Client: A tryptophan lies near a cluster of methionines on the helical face of my target, a DUF2007 domain-containing protein from Chloroflexota. My binder is a nanobody, numbered sequentially along its chain.

The target sequence is: MWVEVKRAPNLMMAEMWRELFEAEGIPTRLLPATGDVTDMGDELVAYQVLVPSDKAHLIEEILRKV

The starting nanobody is: DVQLVESGGGVVQPGGSLRLSCVASGYTSSIVRMGWYRQAPGKEREKVAHILVTGSTKYADSAKGRFTISRDESKNTVYLQMNSLRPEDTAAYYCRAGLADADEFYWGQGTLVTVSS

Predicted complex (target, then binder):
């Protein structure tokens, strides 16, 4: 299954995390997180950064070195 | 304040080489990604190369085999070694950095590279 390992404040920052993890061979999926969805001036569209649950321990190791 | 300061631009003949440097300062979180973009007159800004905190690199097709991105041991300075320069490499070159806790990428002011016969 897929688990959230990072939450980024916008797509551009989420793509940075995906690029880092995919460079290490870890499949990564981005989903918009629930946030303020009113159309009256979107605030921030945060993104979940998801990896397979059996790869999540590798993310912790990568992030320790960041 | 996060600042990125490029240097090393100049005028060079076709076939020549230049080495660009970008020094980051003022950051409070880890630099996850640093890289180079360029913009020729009348063209859109395009990626040239980047290096990730893990050391992995990626190059645009136009740069492969001619340009090399590298980073110093402190990880606050990135270099772009440009070899076999061509007139079409003429552009303003910009450093870009992504930080772990930031909500945006940071840009330098640019350094001009002119390749002319």
């Amino acid at each position: 299954m897929w688990v959230e390992v990072k939450r980024a404040p916008n797509l551009m920052m989420a793509e940075m995390w995906r690029e880092l993890f995919e460079a290490e061979g870890i499949p990564t999926r981005l989903l918009p997180a629930t946030g303020d969805v009113t159309d009256m001036g979107d605030e921030l569209v945060a993104y979940q950064v998801l990896v397979p649950s059996d790869k999540a321990h590798l993310i912790e190791e990568i992030l320790r070195k960041v | 304040d996060v600042q990125l300061v490029e240097s090393g631009g100049g005028v060079v003949q076709p076939g020549g080489s230049l080495r660009l440097s970008c020094v980051a300062s003022g950051y409070t979180s880890s630099i996850v990604r640093m890289g180079w973009y360029r913009q020729a007159p009348g063209k859109e800004r395009e990626k040239v190369a980047h290096i990730l905190v893990t050391g992995s690199t990626k190059y645009a097709d136009s740069a492969k085999g001619r340009f090399t991105i590298s980073r110093d041991e402190s990880k606050n300075t990135v270099y772009l070694q440009m070899n076999s320069l061509r007139p079409e490499d003429t552009a303003a070159y910009y450093c870009r950095a992504g930080l772990a806790d930031a909500d945006e990428f940071y840009w330098g002011q640019g350094t001009l590279v002119t390749v002319s016969s």

Consultant: That tryptophan is the target's Trp17. With Met12, Met13, Met16 and Leu20 it forms a greasy patch, bordered by the acidic Glu19 and Glu24. All structures and binding effects here are computed, not measured. Each round is compared with the baseline, the best design so far.

Client: What do the nanobody mutations Leu52Val in CDR2 and Gly98Ala in CDR3 do together?

Consultant: They are predicted to weaken binding greatly. Leu52 rests against the target's Glu19 and Leu20, and Gly98 grazes its Met16, but the variant has no reliable docked position. Valine may fall short, or alanine may crowd Met16; the pairing leaves this open.

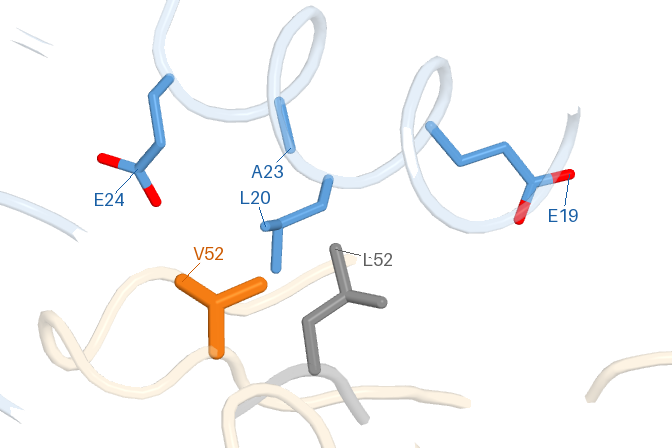
Leu52Val beside the target's Glu19, Leu20, Ala23 and Glu24, with the old side chain gray, the new one orange and target residues blue. Throughout, dashed lines are the polar contacts of just the one model drawn; the description keeps to bonds found in a majority of the models.

Client: What about Leu52Arg?

Consultant: Predicted binding weakens sharply, and the model cannot settle on a complex. Arginine could in principle pair with the target's Glu19, but it probably makes a poor substitute for leucine against the nonpolar Leu20.

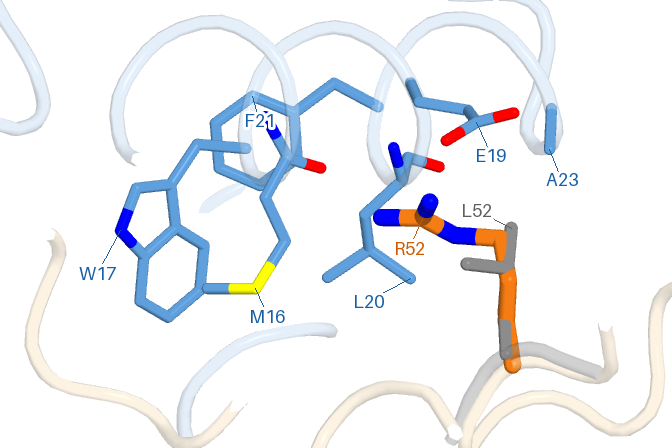
Leu52Arg laid onto the earlier design's pose, near the target's Met16, Glu19 and Leu20.

Client: And His50Glu, also in CDR2?

Consultant: A large weakening is predicted. His50 hydrogen-bonds to the target's Glu19, whereas the variant's placement is uncertain. Two negative charges facing each other would plausibly repel.

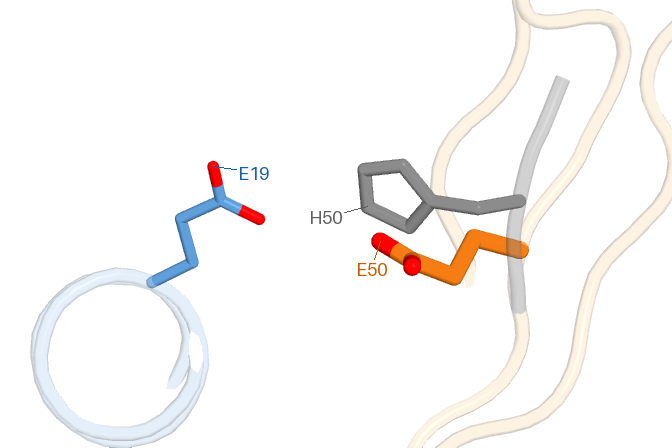
His50Glu with the target's Glu19.

Client: How does Ala100Asp in CDR3 fare?

Consultant: It is predicted to weaken binding severely. Ala100 sits against the target's Trp17, and with aspartate no dependable binding mode emerges. Shedding water from a charged group to meet that ring is likely costly.

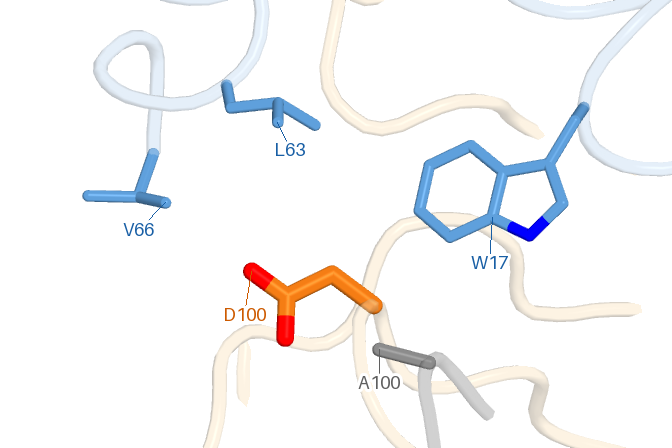
Ala100Asp near the target's Trp17, Leu63 and Val66.

Client: Suppose Leu52Trp comes with Ala100Trp?

Consultant: The pair is expected to weaken binding greatly. The old contacts, Leu52 with the target's Glu19 and Leu20 and Ala100 with its Trp17, give way to an uncertain arrangement. Tryptophan is hydrophobic but may be too bulky at either position or both.

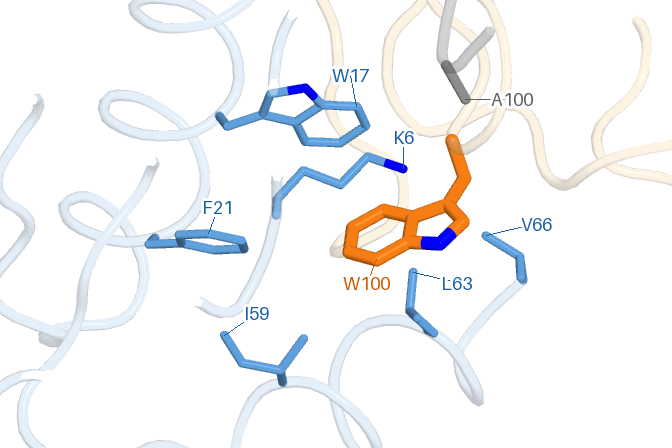
Ala100Trp among the target's Trp17, Phe21, Leu63 and Val66.

Client: What of Ala102Ser with Glu104Tyr, in CDR3?

Consultant: Modelled binding is much weaker. Both positions skim the target's Met13 before and after, and only a faint touch from position 102 to its Pro9 disappears. The contacts do not explain so large a drop.

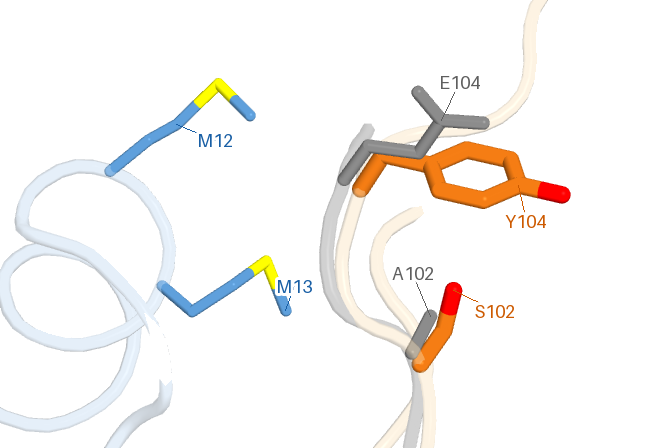
Ala102Ser and Glu104Tyr beside the target's Met12 and Met13.

Client: And Ser30Leu in CDR1 with Ser56Thr in CDR2?

Consultant: Together they are predicted to weaken binding substantially, leaving no trustworthy complex. Ser30 lies against the target's Val66 and hydrogen-bonds to its backbone, while Ser56 brushes its Ala23 and Glu24. Added bulk at either spot could be responsible.

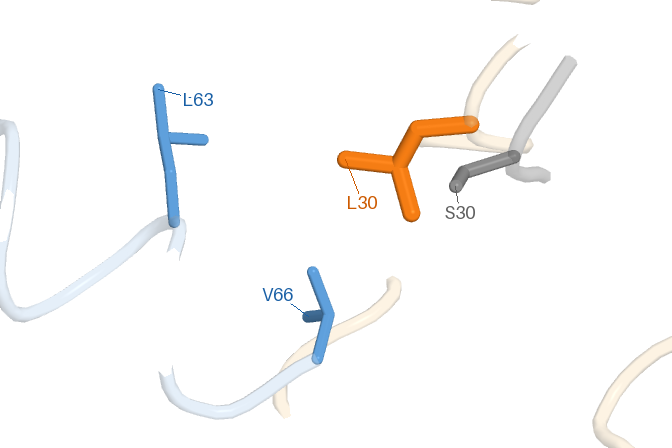
Ser30Leu near the target's Leu63 and Val66.

Client: What does Gly98Ser do?

Consultant: The prediction is far weaker binding. Gly98 only just reaches the target's Met16, yet serine leaves the docking unresolved. There may be no room for a side chain, or the loop may need glycine's backbone freedom.

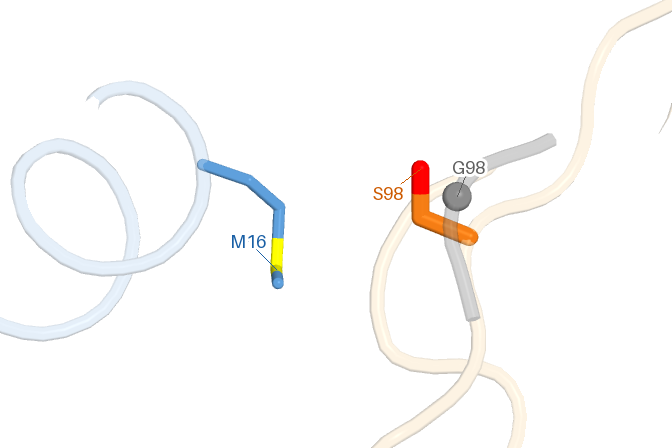
Gly98Ser beside the target's Met16.

Client: How about Arg96Gly with Phe105Ile, both in CDR3?

Consultant: Predicted binding is essentially unchanged, so the baseline stays. Position 96 loses a glancing contact with the target's Met12. Phe105 covers Met12, Met13 and Met16, while isoleucine keeps only Met12, and the nanobody's His50 and Leu52 let go of Glu19. The contacts do not show why these losses cost so little.

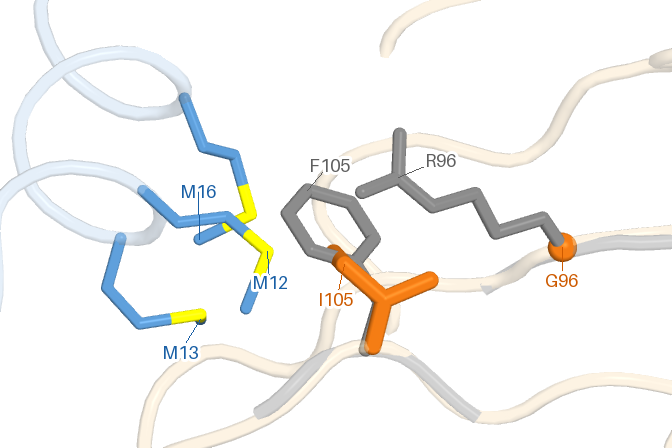
Phe105Ile and Arg96Gly with the target's Met12, Met13 and Met16.

Client: And Leu52Asp with Ser56Gly?

Consultant: This combination is predicted to weaken binding heavily, with no credible placement on the target. Aspartate would bring a negative charge to where leucine meets the target's Glu19 and Leu20. That is a likely cause, though losing Ser56 beside Ala23 and Glu24 may contribute.

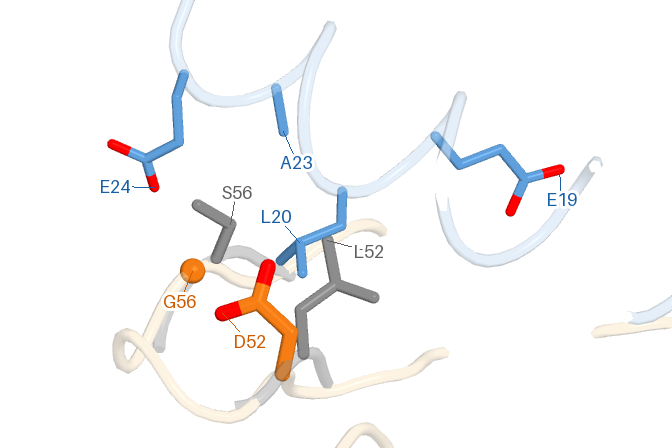
Leu52Asp and Ser56Gly near the target's Glu19, Leu20, Ala23 and Glu24.

Client: What happens with Gly98Thr?

Consultant: Binding is computed to weaken greatly. Glycine's light contact with the target's Met16 gives way to an undetermined complex. With serine, and alanine in its paired round, this suggests that even small side chains fit poorly here.

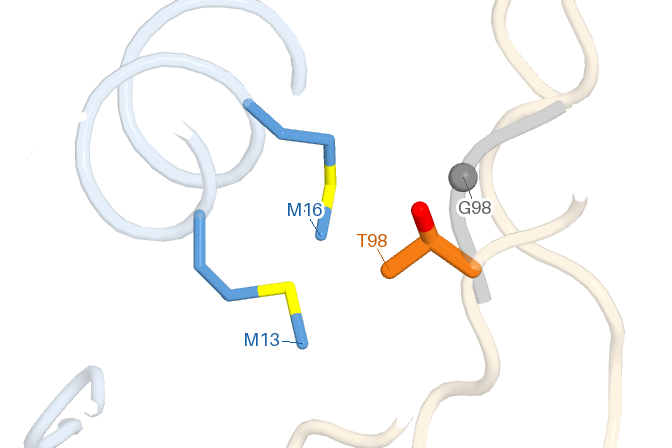
Gly98Thr near the target's Met13 and Met16.

Client: And Leu52Phe?

Consultant: It is predicted to strengthen binding and becomes the baseline. Phenylalanine keeps leucine's contacts with the target's Glu19 and Leu20 and extends to Ala23, so a broad, uncharged ring seems to suit this helix surface. The nanobody's Ser56 also gains a hydrogen bond to Glu24. In exchange, Ser30 loses its hydrogen bond to Val66, His50 its bond to Glu19, and Val53 its contact with Leu20.

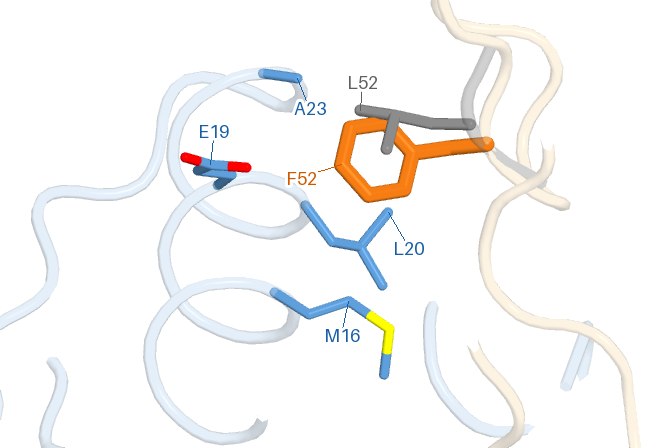
Leu52Phe with the target's Met16, Glu19, Leu20 and Ala23.

Client: What do Ser30Gly and Arg33Ile in CDR1 do?

Consultant: They strengthen predicted binding, and both join Phe52 in the baseline. Position 33 trades a salt bridge with the target's Glu19 for packing against Met16, while glycine at 30 mostly withdraws from Val66. Burying methionine may be worth more than an exposed charge pair, but neither mutation appears alone, so the credit cannot be divided.

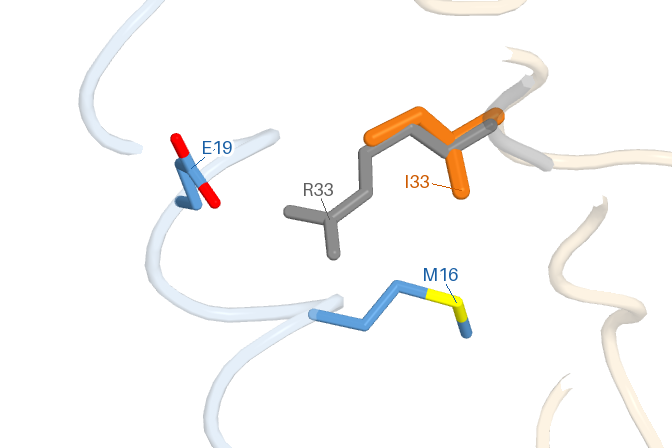
Arg33Ile beside the target's Met16 and Glu19.

Client: How does Val32Met in CDR1 compare?

Consultant: It is predicted to weaken binding markedly. Methionine touches the target's Met16, Trp17 and Val66 just as valine does, but the nanobody's Val53 loses its contact with Lys65. Perhaps the longer chain disturbs a snug fit, though the contacts explain little.

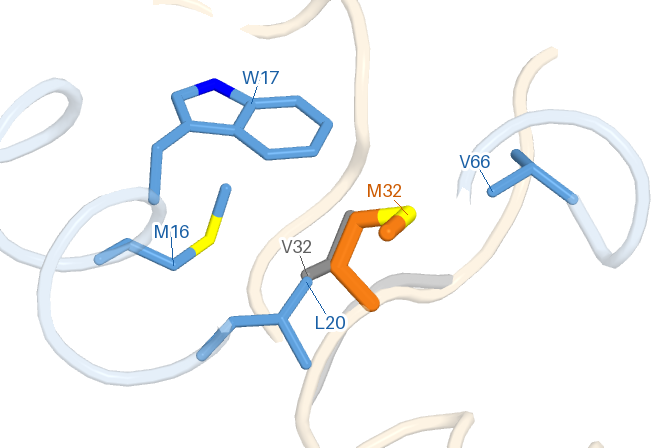
Val32Met among the target's Met16, Trp17, Leu20 and Val66.

Client: And Gly30Gln with Phe105Gly?

Consultant: Expect much weaker binding, with no well-defined complex. Glycine at 105 removes the ring covering the target's Met12, Met13 and Met16, a plausible cause. Glutamine also adds bulk near its Val66, so the blame may be shared.

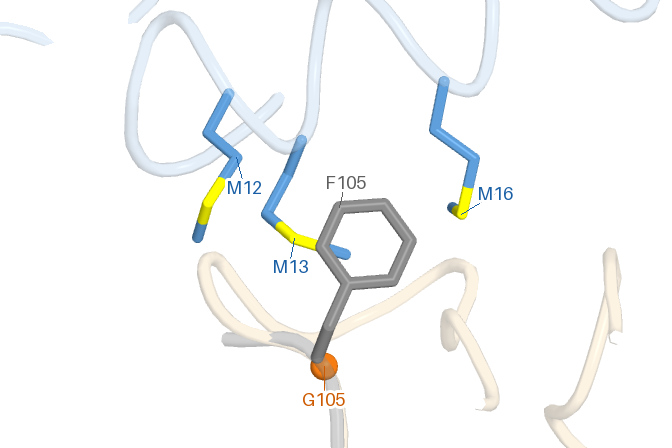
Phe105Gly laid onto the earlier design's pose, with the target's Met12, Met13 and Met16.

Client: What about Phe52Arg?

Consultant: A steep weakening is predicted. The ring lying on the target's Glu19 and Leu20 is gone, and the docking becomes unreliable. Arginine has this effect in both backgrounds, which suggests that nonpolar packing matters more here than a complementary charge.

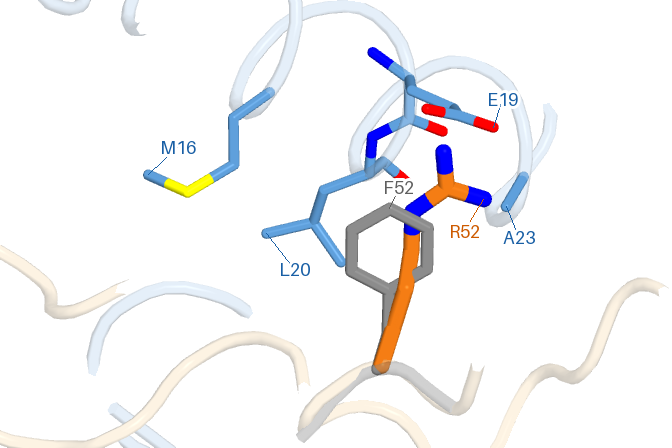
Phe52Arg laid onto the earlier design's pose, near the target's Met16, Glu19, Leu20 and Ala23.

Client: And Thr54Lys in CDR2?

Consultant: Modelled binding weakens drastically, and no convincing arrangement is found. Threonine both nestles against the target's Leu20 and Glu24 and hydrogen-bonds to Glu24. Lysine has the charge to attract that glutamate but is probably too long to do both jobs.

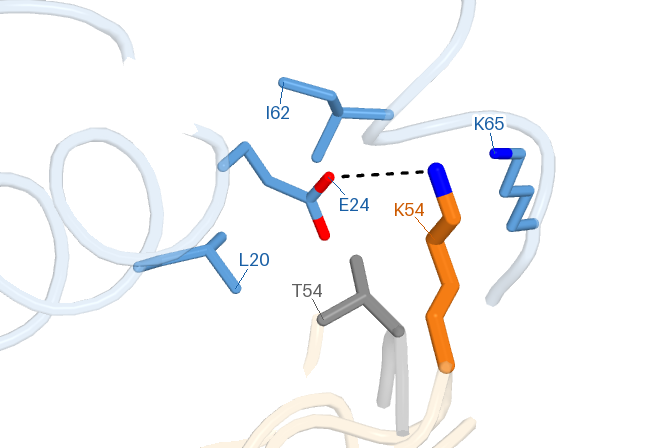
Thr54Lys near the target's Leu20, Glu24, Ile62 and Lys65.

Client: What does Glu104Gly do?

Consultant: Binding is predicted to stay about level, and the mutation is not carried forward. Either residue merely brushes the target's Met12 and Met13, so the glutamate side chain appears to add little.

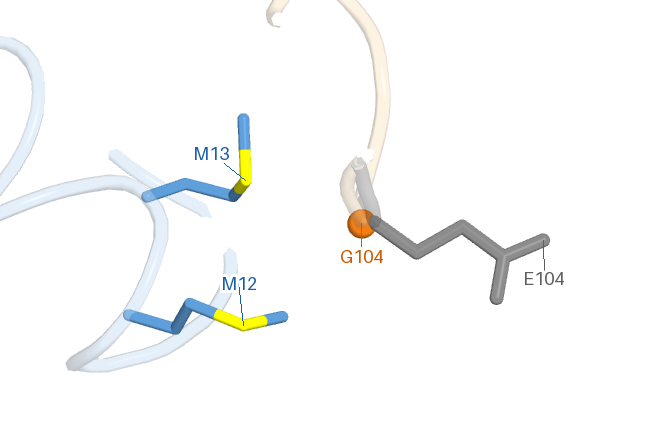
Glu104Gly beside the target's Met12 and Met13.

Client: And Val32Phe with Phe105Tyr?

Consultant: They are predicted to weaken binding greatly. Phe32 adds the target's Met13 and Leu20 to valine's contacts, and Tyr105 keeps Met12, Met13 and Met16. The nanobody's Arg96 now meets Met16 and its Ala100 meets Val66, but Thr54 leaves Leu20 and Asp103 loses a backbone hydrogen bond to Asn10. Bulk at 32 may shift the whole interface, in keeping with Val32Met, although tyrosine's role is not isolated.

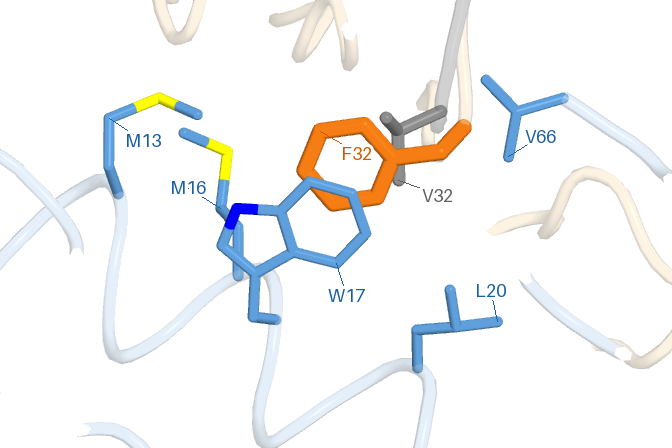
Val32Phe among the target's Met13, Met16, Trp17, Leu20 and Val66.

Client: Which design is best overall?

Consultant: The one carrying Ser30Gly, Arg33Ile and Leu52Phe. It is predicted to bind far more strongly than the start, with a confidently modelled interface.

Its sequence is: DVQLVESGGGVVQPGGSLRLSCVASGYTSGIVIMGWYRQAPGKEREKVAHIFVTGSTKYADSAKGRFTISRDESKNTVYLQMNSLRPEDTAAYYCRAGLADADEFYWGQGTLVTVSS

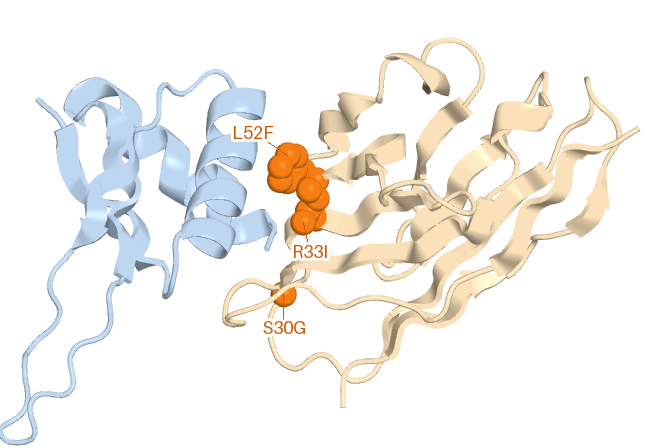
The whole final complex, with the target pale blue, the nanobody pale orange and the side chains that differ from the start as orange spheres.

Client: So what does this target want from a binder?

Consultant: The predictions favor closely fitted hydrophobic side chains at the center. The nanobody's Val32 meets the target's Met16, Trp17 and Val66, Ile33 meets Met16, and little Ala100 meets Trp17. Phe52 covers Glu19 and Leu20, and Val53 rests on Lys65 and Val66. Phe105 spans the methionines, though isoleucine is tolerated there alongside Arg96Gly.

At the rim they favor polar partners: short hydroxyl side chains at 54 and 56 for the target's Glu24, the framework's Lys47 in a salt bridge with Glu19, and Asp103 against Pro9 with a backbone hydrogen bond to Asn10.

They favor keeping glycine at 98, and avoiding extra bulk at 32, charge at 52, acids at 50 and 100, and lysine at 54. On this surface, a good fit appears to matter more than extra contacts or a nearby opposite charge.